Side-chain changes in a minibinder against HypC/HupF

The target was the hydrogenase assembly chaperone HypC/HupF.

Target sequence: MCLAIPGKIIQINVEKSSALVDFDGIQQNVIIALILNPEVGKYVIVHAGYAIEQINENDALEAIEQWKAIAEDQNLNLFDIM

Starting binder sequence: HNASPARLRRFRRLIEMDTPFLARFERRAREIVEEGGDPDLSAEAVAIYESFRATLIRFINLYDYLNQ

Backbone model:
């Protein structure tokens, strides 16, 4: 779904090309094989279980704020949107 | 179907934000394919790009239909 919420890389598993990503307090494993130079502390946008772009913090925080506004308008948490 | 006008405007905003993300991922997927070192990785990059693109297009079309 195009409703990708940015998440913060907490931990990288180089052997599995995956990362533990924090989506506003909910942590999910994500495949990072498609991105260059993944780094703990950076944000990624995720589609279909894959990180598709590593983005800077300012862009990530802006996107998160838009998604939080939609979630609150629908009385849902951020993860329920996607 | 059940989206309010305010919700539809917010989803339009997010579509507009996701469009540049799709464009940058297109470039990355193309780089993976052109480097040619791993055919399985190339296939994954293309499949995920096509999935994201198709999903975004479908949502844009639905939004336009509902917003008439």
């Amino acid at each position: 779904m195009c409703l990708a919420i940015p998440g913060k890389i907490i931990q990288i598993n180089v052997e599995k090309s995956s990362a533990l990503v924090d989506f506003d307090g909910i942590q999910q494993n994500v495949i990072i094989a498609l991105i260059l130079n993944p780094e703990v502390g950076k944000y990624v946008i995720v589609h279909a279980g894959y990180a598709i772009e590593q983005i800077n913090e300012n862009d990530a925080l802006e996107a998160i704020e838009q998604w939080k506004a939609i979630a609150e308008d629908q009385n849902l948490n951020l993860f329920d949107i996607m | 179907h059940n989206a309010s006008p305010a919700r539809l405007r917010r989803f339009r905003r997010l579509i507009e934000m996701d469009t540049p993300f799709l464009a940058r991922f297109e470039r990355r997927a193309r780089e993976i394919v052109e480097e040619g070192g791993d055919p399985d990785l190339s296939a994954e990059a293309v499949a995920i790009y096509e999935s994201f693109r198709a999903t975004l297009i479908r949502f844009i079309n639905l939004y336009d239909y509902l917003n008439q």

Every structure and every verdict on binding here came from computation, not from experiment.

The first variant carried R7L, in the binder's first helix, where Arg7 only grazed the target's Asp73 and Gln74. Predicted affinity increased greatly, and the variant became the reference, the design on which further changes were made and judged. Leu7 lay against target Ile70 and Asp73, while binder Arg10 gained a hydrogen bond to target Gln66. Leucine probably suited the nonpolar surface of Ile70 better than a charged side chain did.

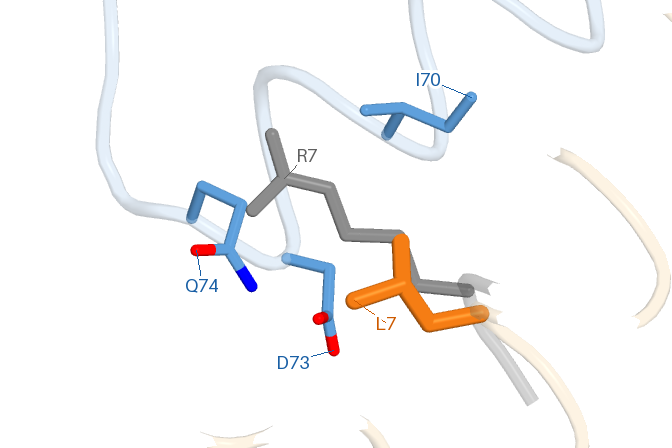
R7L beside target Ile70, Asp73 and Gln74, with the old binder laid onto the new pose, the old side chain gray, the new one orange and target residues blue. Dashes in these pictures mark polar contacts in a single prediction; a bond that most other predictions lack is treated as absent in the text.

F21D/I48V altered both helices. Binder Phe21 had touched target Ile45 and Ile55, and binder Ile48 had touched target Leu34 and Tyr50. This variant was far inferior by the score and could not be placed reliably on the target. A carboxylate facing two isoleucines was a plausible cause, since burying a charge is costly.

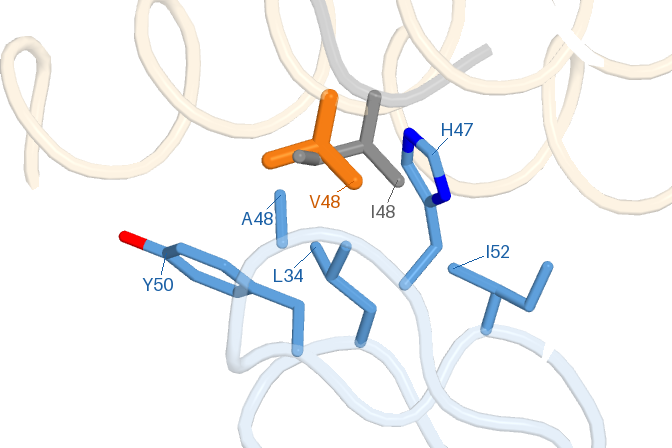
I48V with target Leu34, His47, Ala48, Tyr50 and Ile52.

L7D/I32W changed opposite ends of the first helix, where Leu7 met target Ile70 and Asp73 and Ile32 met target Leu34. Predicted affinity decreased sharply, and no dependable model of the complex emerged. The new aspartate may have been repelled by Asp73, or the tryptophan may have been too bulky for its site.

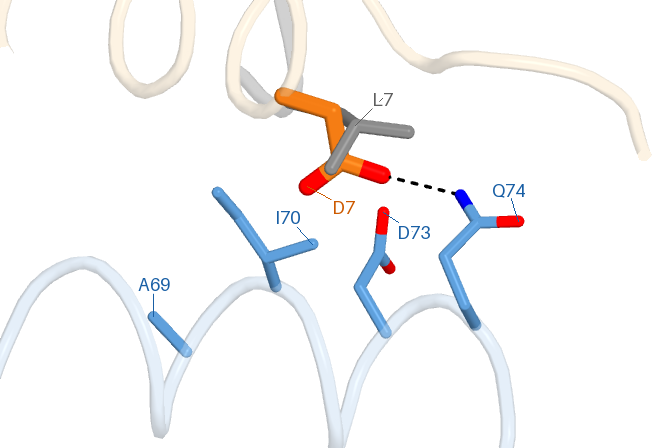
L7D with target Ala69, Ile70, Asp73 and Gln74.

In F21T/I48V, threonine replaced the phenylalanine beside target Ile45 and Ile55, and valine replaced the isoleucine beside target Leu34 and Tyr50. The variant was superior by the score and became the reference. Thr21 formed a hydrogen bond to target Glu53, Val48 kept both neighbors, and binder Glu44 gained a hydrogen bond to target Tyr50. Only position 21 distinguished this variant from F21D/I48V, so threonine was clearly preferred to aspartate. A neutral hydroxyl can donate a hydrogen bond to Glu53, whereas a second acid would probably repel it.

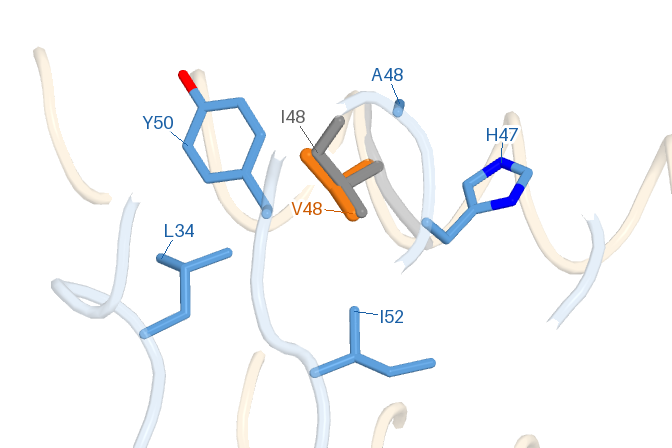
I48V among target Leu34, His47, Ala48, Tyr50 and Ile52.

F11V/F52A removed two aromatic rings from the binder. Phe11 had brushed target Ile70, while Phe52 had contacted target Leu3, Ala4, His47 and Ile52. Predicted affinity was essentially unchanged, and the reference was kept. Val11 remained marginal, and Ala52 retained only His47, including a backbone hydrogen bond that needs no particular side chain. New contacts elsewhere, such as binder Thr21 against target Ile45, may have offset the lost packing.

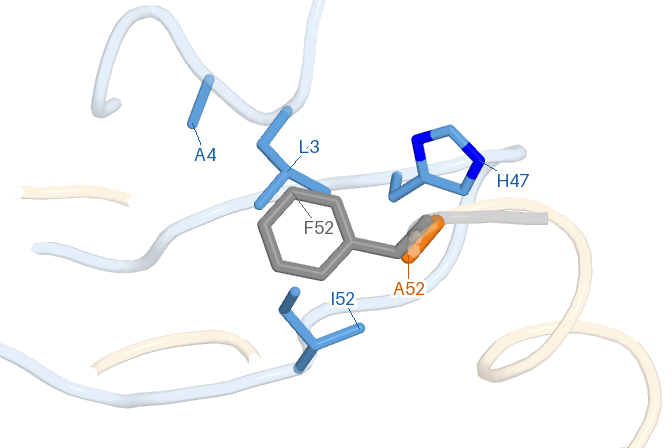
F52A with target Leu3, Ala4, His47 and Ile52.

T55A trimmed a second-helix threonine that rested against target Leu3 and His47. By the score, the result was far inferior to the reference. Ala55 still reached Leu3 but no longer reached His47. Alanine lacks both the hydroxyl and the methyl branch of threonine, and a small polar group beside the histidine may have been what mattered.

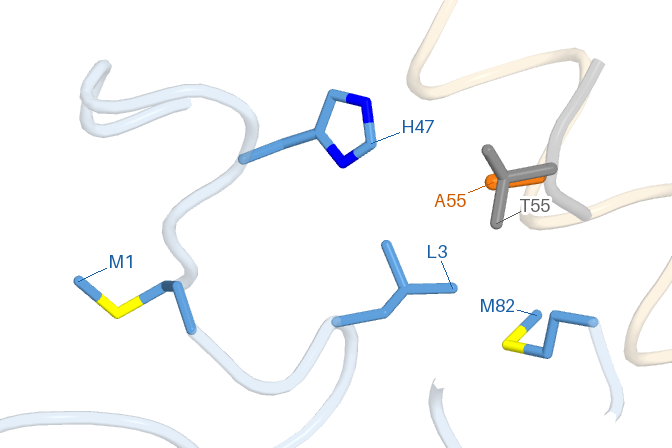
T55A with target Met1, Leu3, His47 and Met82.

E44K reversed the charge of binder Glu44, which lay against target Tyr50 and was hydrogen-bonded to it. A large decrease in predicted affinity followed. Lys44 hardly reached the tyrosine, and the hydrogen bond from binder Thr21 to target Glu53 also disappeared. Lysine cannot accept a hydrogen bond as glutamate does, and losing close contact with the ring as well probably added to the cost in this design.

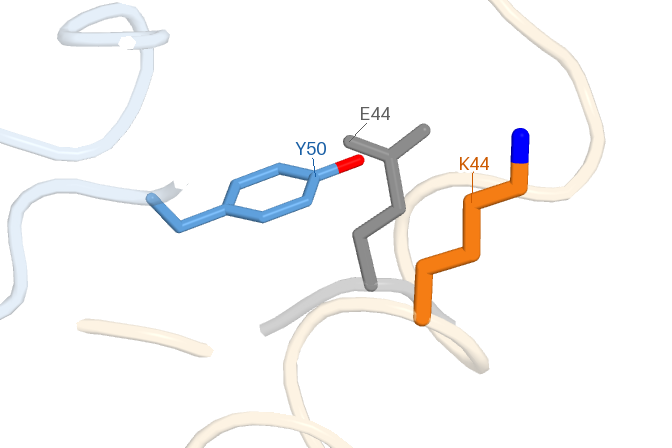
E44K beside target Tyr50.

A45I/V48I enlarged two second-helix residues: Ala45, at the fringe of target Leu34, and Val48, which touched target Leu34 and Tyr50. The pair proved far inferior by the score. Ile45 now pressed on Leu34, but binder Ile48 and Leu41 both lost contact with it. Isoleucine at 48 had reached Leu34 in the starting design, so crowding by the added bulk at 45 was a reasonable inference.

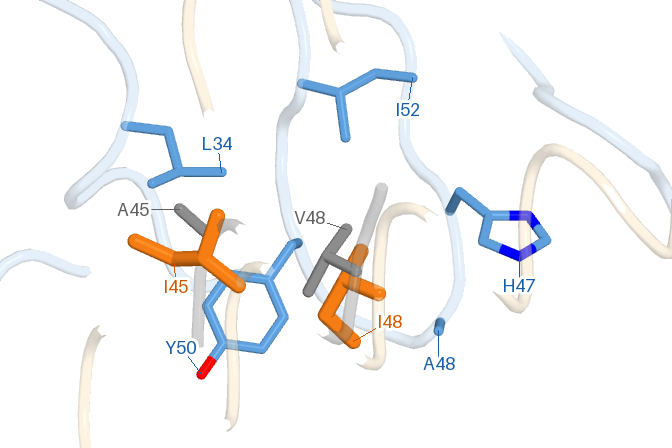
V48I and A45I with target Leu34, His47, Ala48, Tyr50 and Ile52.

F11M/D18M placed two methionines in the first helix, where Phe11 skimmed target Ile70 and Asp18 touched target Leu3. Predicted affinity increased, and both changes were carried into a new reference. Met11 stayed peripheral, but Met18 spanned target Leu3, Ala4 and Trp67, and binder Thr21 settled against target Ile45 and Glu53. A flexible nonpolar chain seemed well matched to the hydrophobic patch around position 18, although this variant did not separate the two changes.

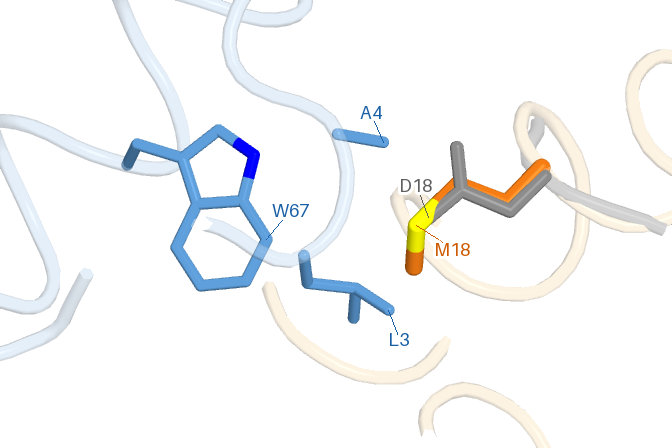
D18M with target Leu3, Ala4 and Trp67.

M18D/G36S restored aspartate where methionine had met target Leu3, Ala4 and Trp67, and replaced a binder loop glycine that had no lasting target contact. The variant was about level by the score and was not adopted. Asp18 touched only Leu3, and Ser36 stayed clear of the target. Binder Thr21 lost target Ile45 and Glu53, while binder Leu56 gained target Leu3. These contacts did not explain the tie, which cautioned against crediting Met18 alone for the preceding gain.

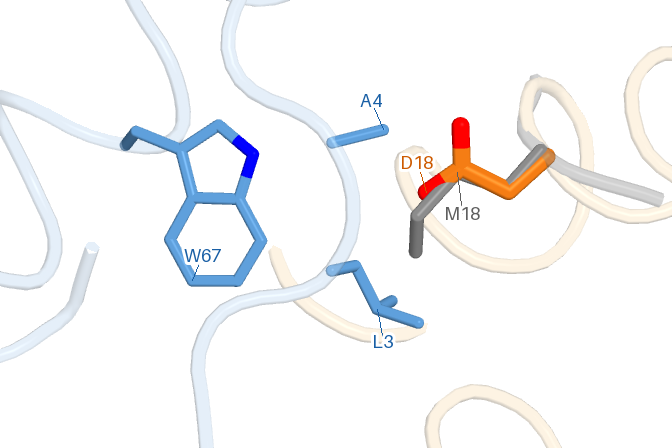
M18D with target Leu3, Ala4 and Trp67.

T55S removed just a methyl group from the binder threonine next to target Leu3 and His47. Predicted affinity held steady, and the reference stood. Ser55 made only glancing contacts with target Met1, Leu3 and His47. Since serine was tolerated where alanine had not been, the hydroxyl appeared to be the useful feature, although no hydrogen bond from it to the target was seen.

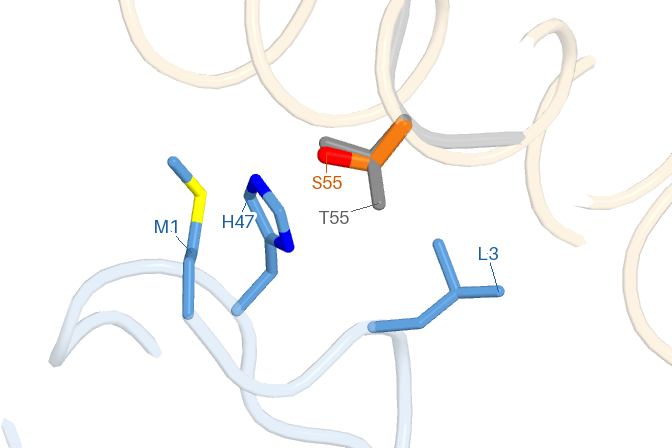
T55S with target Met1, Leu3 and His47.

R10H/T19S involved binder Arg10, which hydrogen-bonded to target Gln66 and lay along Gln66, Ala69 and Ile70, and binder Thr19, which had no consistent partner on the target. Neither superior nor inferior by the score, the variant was set aside. His10 preserved the hydrogen bond and the contacts with Ala69 and Ile70, Ser19 remained unengaged, and binder Ser4 gained a hydrogen bond to target Asp73. Histidine apparently could do most of the arginine's work.

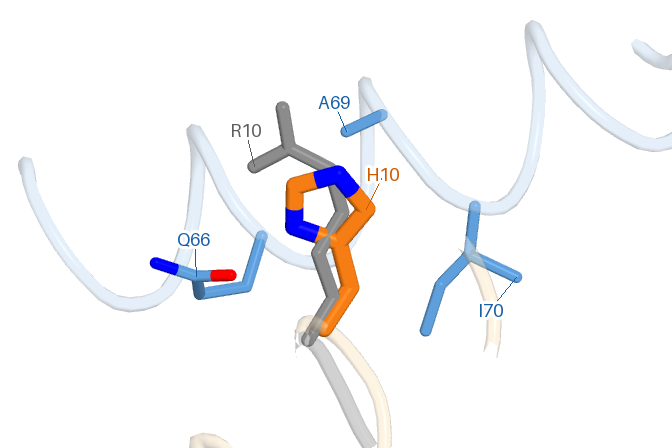
R10H with target Gln66, Ala69 and Ile70.

F25L/E44K replaced binder Phe25, which contacted target Leu34 and Ile52, together with the glutamate bonded to target Tyr50. There was no appreciable change in predicted affinity, and the reference remained. Leu25 kept only Ile52, and binder Leu41 and Val48 also lost Leu34. Lys44 made no hydrogen bond but this time lay against Tyr50. That packing may have softened the penalty seen with E44K alone, but the reference had also changed since then, and the contacts did not fully account for the difference.

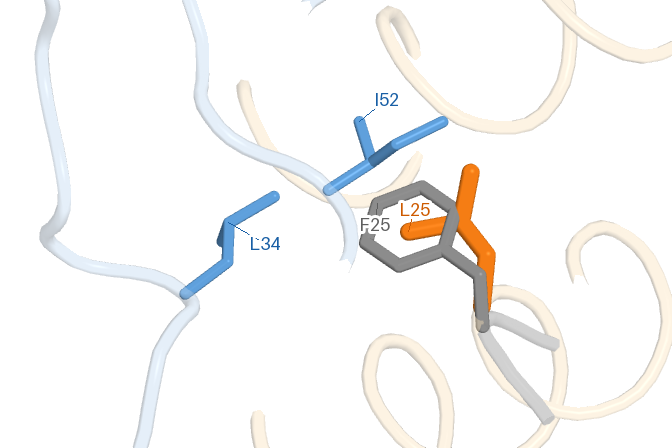
F25L with target Leu34 and Ile52.

R13L exchanged a binder arginine that touched target Gln66 and formed a salt bridge with target Glu62. The score placed it roughly even with the reference, which was retained. Leu13 lost the salt bridge and scarcely met Gln66. Ion pairs exposed to water often contribute little net stability, which may have been the case here.

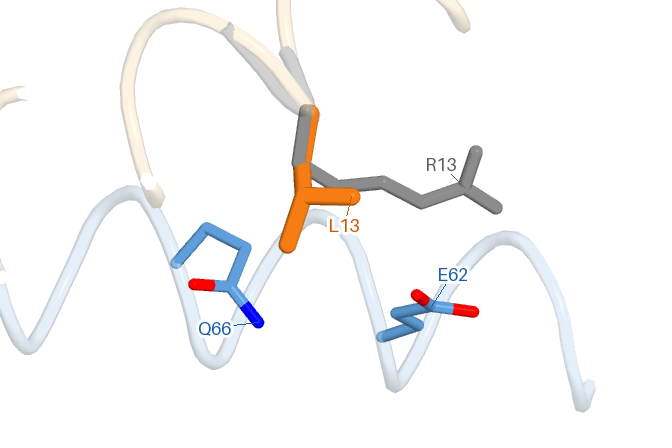
R13L with target Glu62 and Gln66.

V48M/F52A lengthened the binder residue beside target Leu34 and Tyr50 and removed the ring that contacted target Leu3, Ala4, His47 and Ile52. Predicted affinity decreased. Met48 added a contact with target Ala48, but Ala52 held only His47. Binder Met18 also lost target Trp67, binder Phe59 lost target Leu3, and binder Thr21 lost its hydrogen bond. Because F52A had been tolerated alongside F11V, the cost probably arose from Met48 or from removing the ring in these different surroundings.

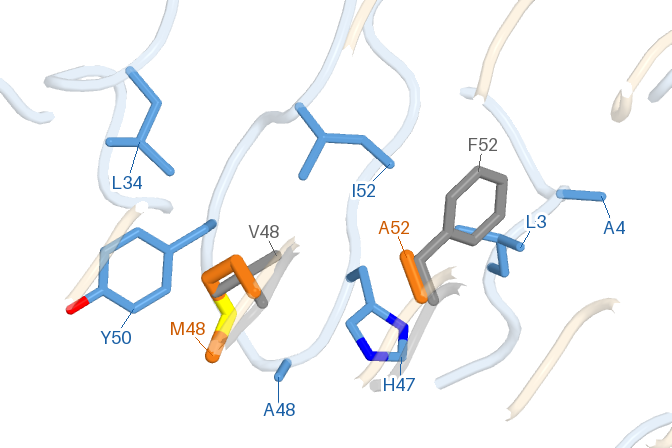
F52A and V48M with target Leu3, Ala4, Leu34, His47, Ala48, Tyr50 and Ile52.

L14A/I32K changed binder Leu14, seated among target Ala63, Gln66 and Trp67, and binder Ile32, next to target Leu34. The variant was inferior by the score, and by a wide margin. Ala14 reached only Trp67. Lys32 still touched Leu34, but binder Arg28 moved its hydrogen bond from the backbone of target Leu34 to that of Ile52 and left target Leu36. A gap at position 14, a new positive charge near Arg28, or both could have been responsible.

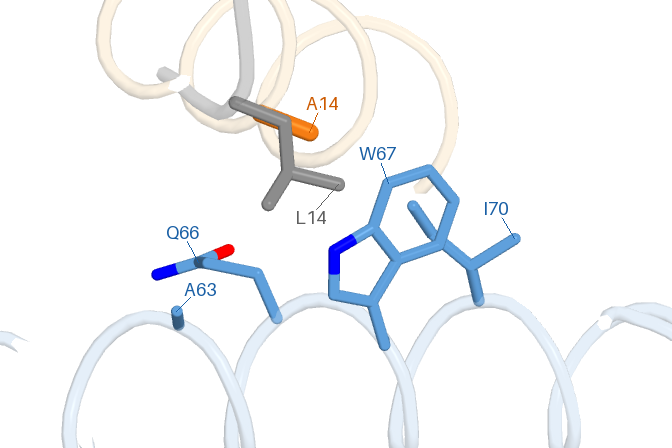
L14A with target Ala63, Gln66, Trp67 and Ile70.

The best design overall was the reference carrying R7L/F11M/D18M/F21T/I48V. It was far superior to the starting binder by the score, and its interface was predicted with confidence.

Final sequence: HNASPALLRRMRRLIEMMTPTLARFERRAREIVEEGGDPDLSAEAVAVYESFRATLIRFINLYDYLNQ

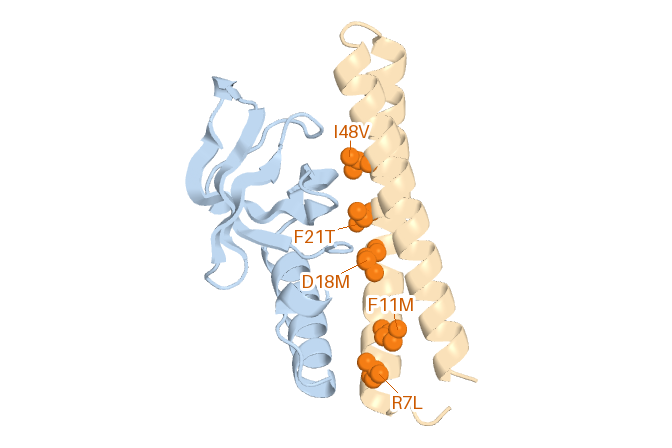
The whole final complex, with the target pale blue, the binder pale orange and the side chains that differ from the start shown as orange spheres.

Against this target, the predictions favored nonpolar side chains along the binder's first helix: leucine at 7 against target Ile70 and, with less direct evidence, leucine at 14 and methionine at 18 around target Trp67. At binder position 21 they favored a small, neutral hydrogen-bond donor facing target Glu53. On the second helix, they favored a hydroxyl-bearing residue at 55 near target His47, with glutamate at 44 the safer partner for target Tyr50. Binder Phe25, Ile32, Leu41 and Val48 enclosed target Leu34, and binder Arg28 bonded to its backbone. Binder positions 10 and 13 were more forgiving, while the value of the ring at 52 appeared to depend on context.

The clearest thing to avoid in the binder was alanine at 55. Aspartate at 7 or 21, alanine at 14, tryptophan or lysine at 32, and extra bulk at 45 and 48 also accompanied decreases in predicted affinity, though each was tested together with a second change.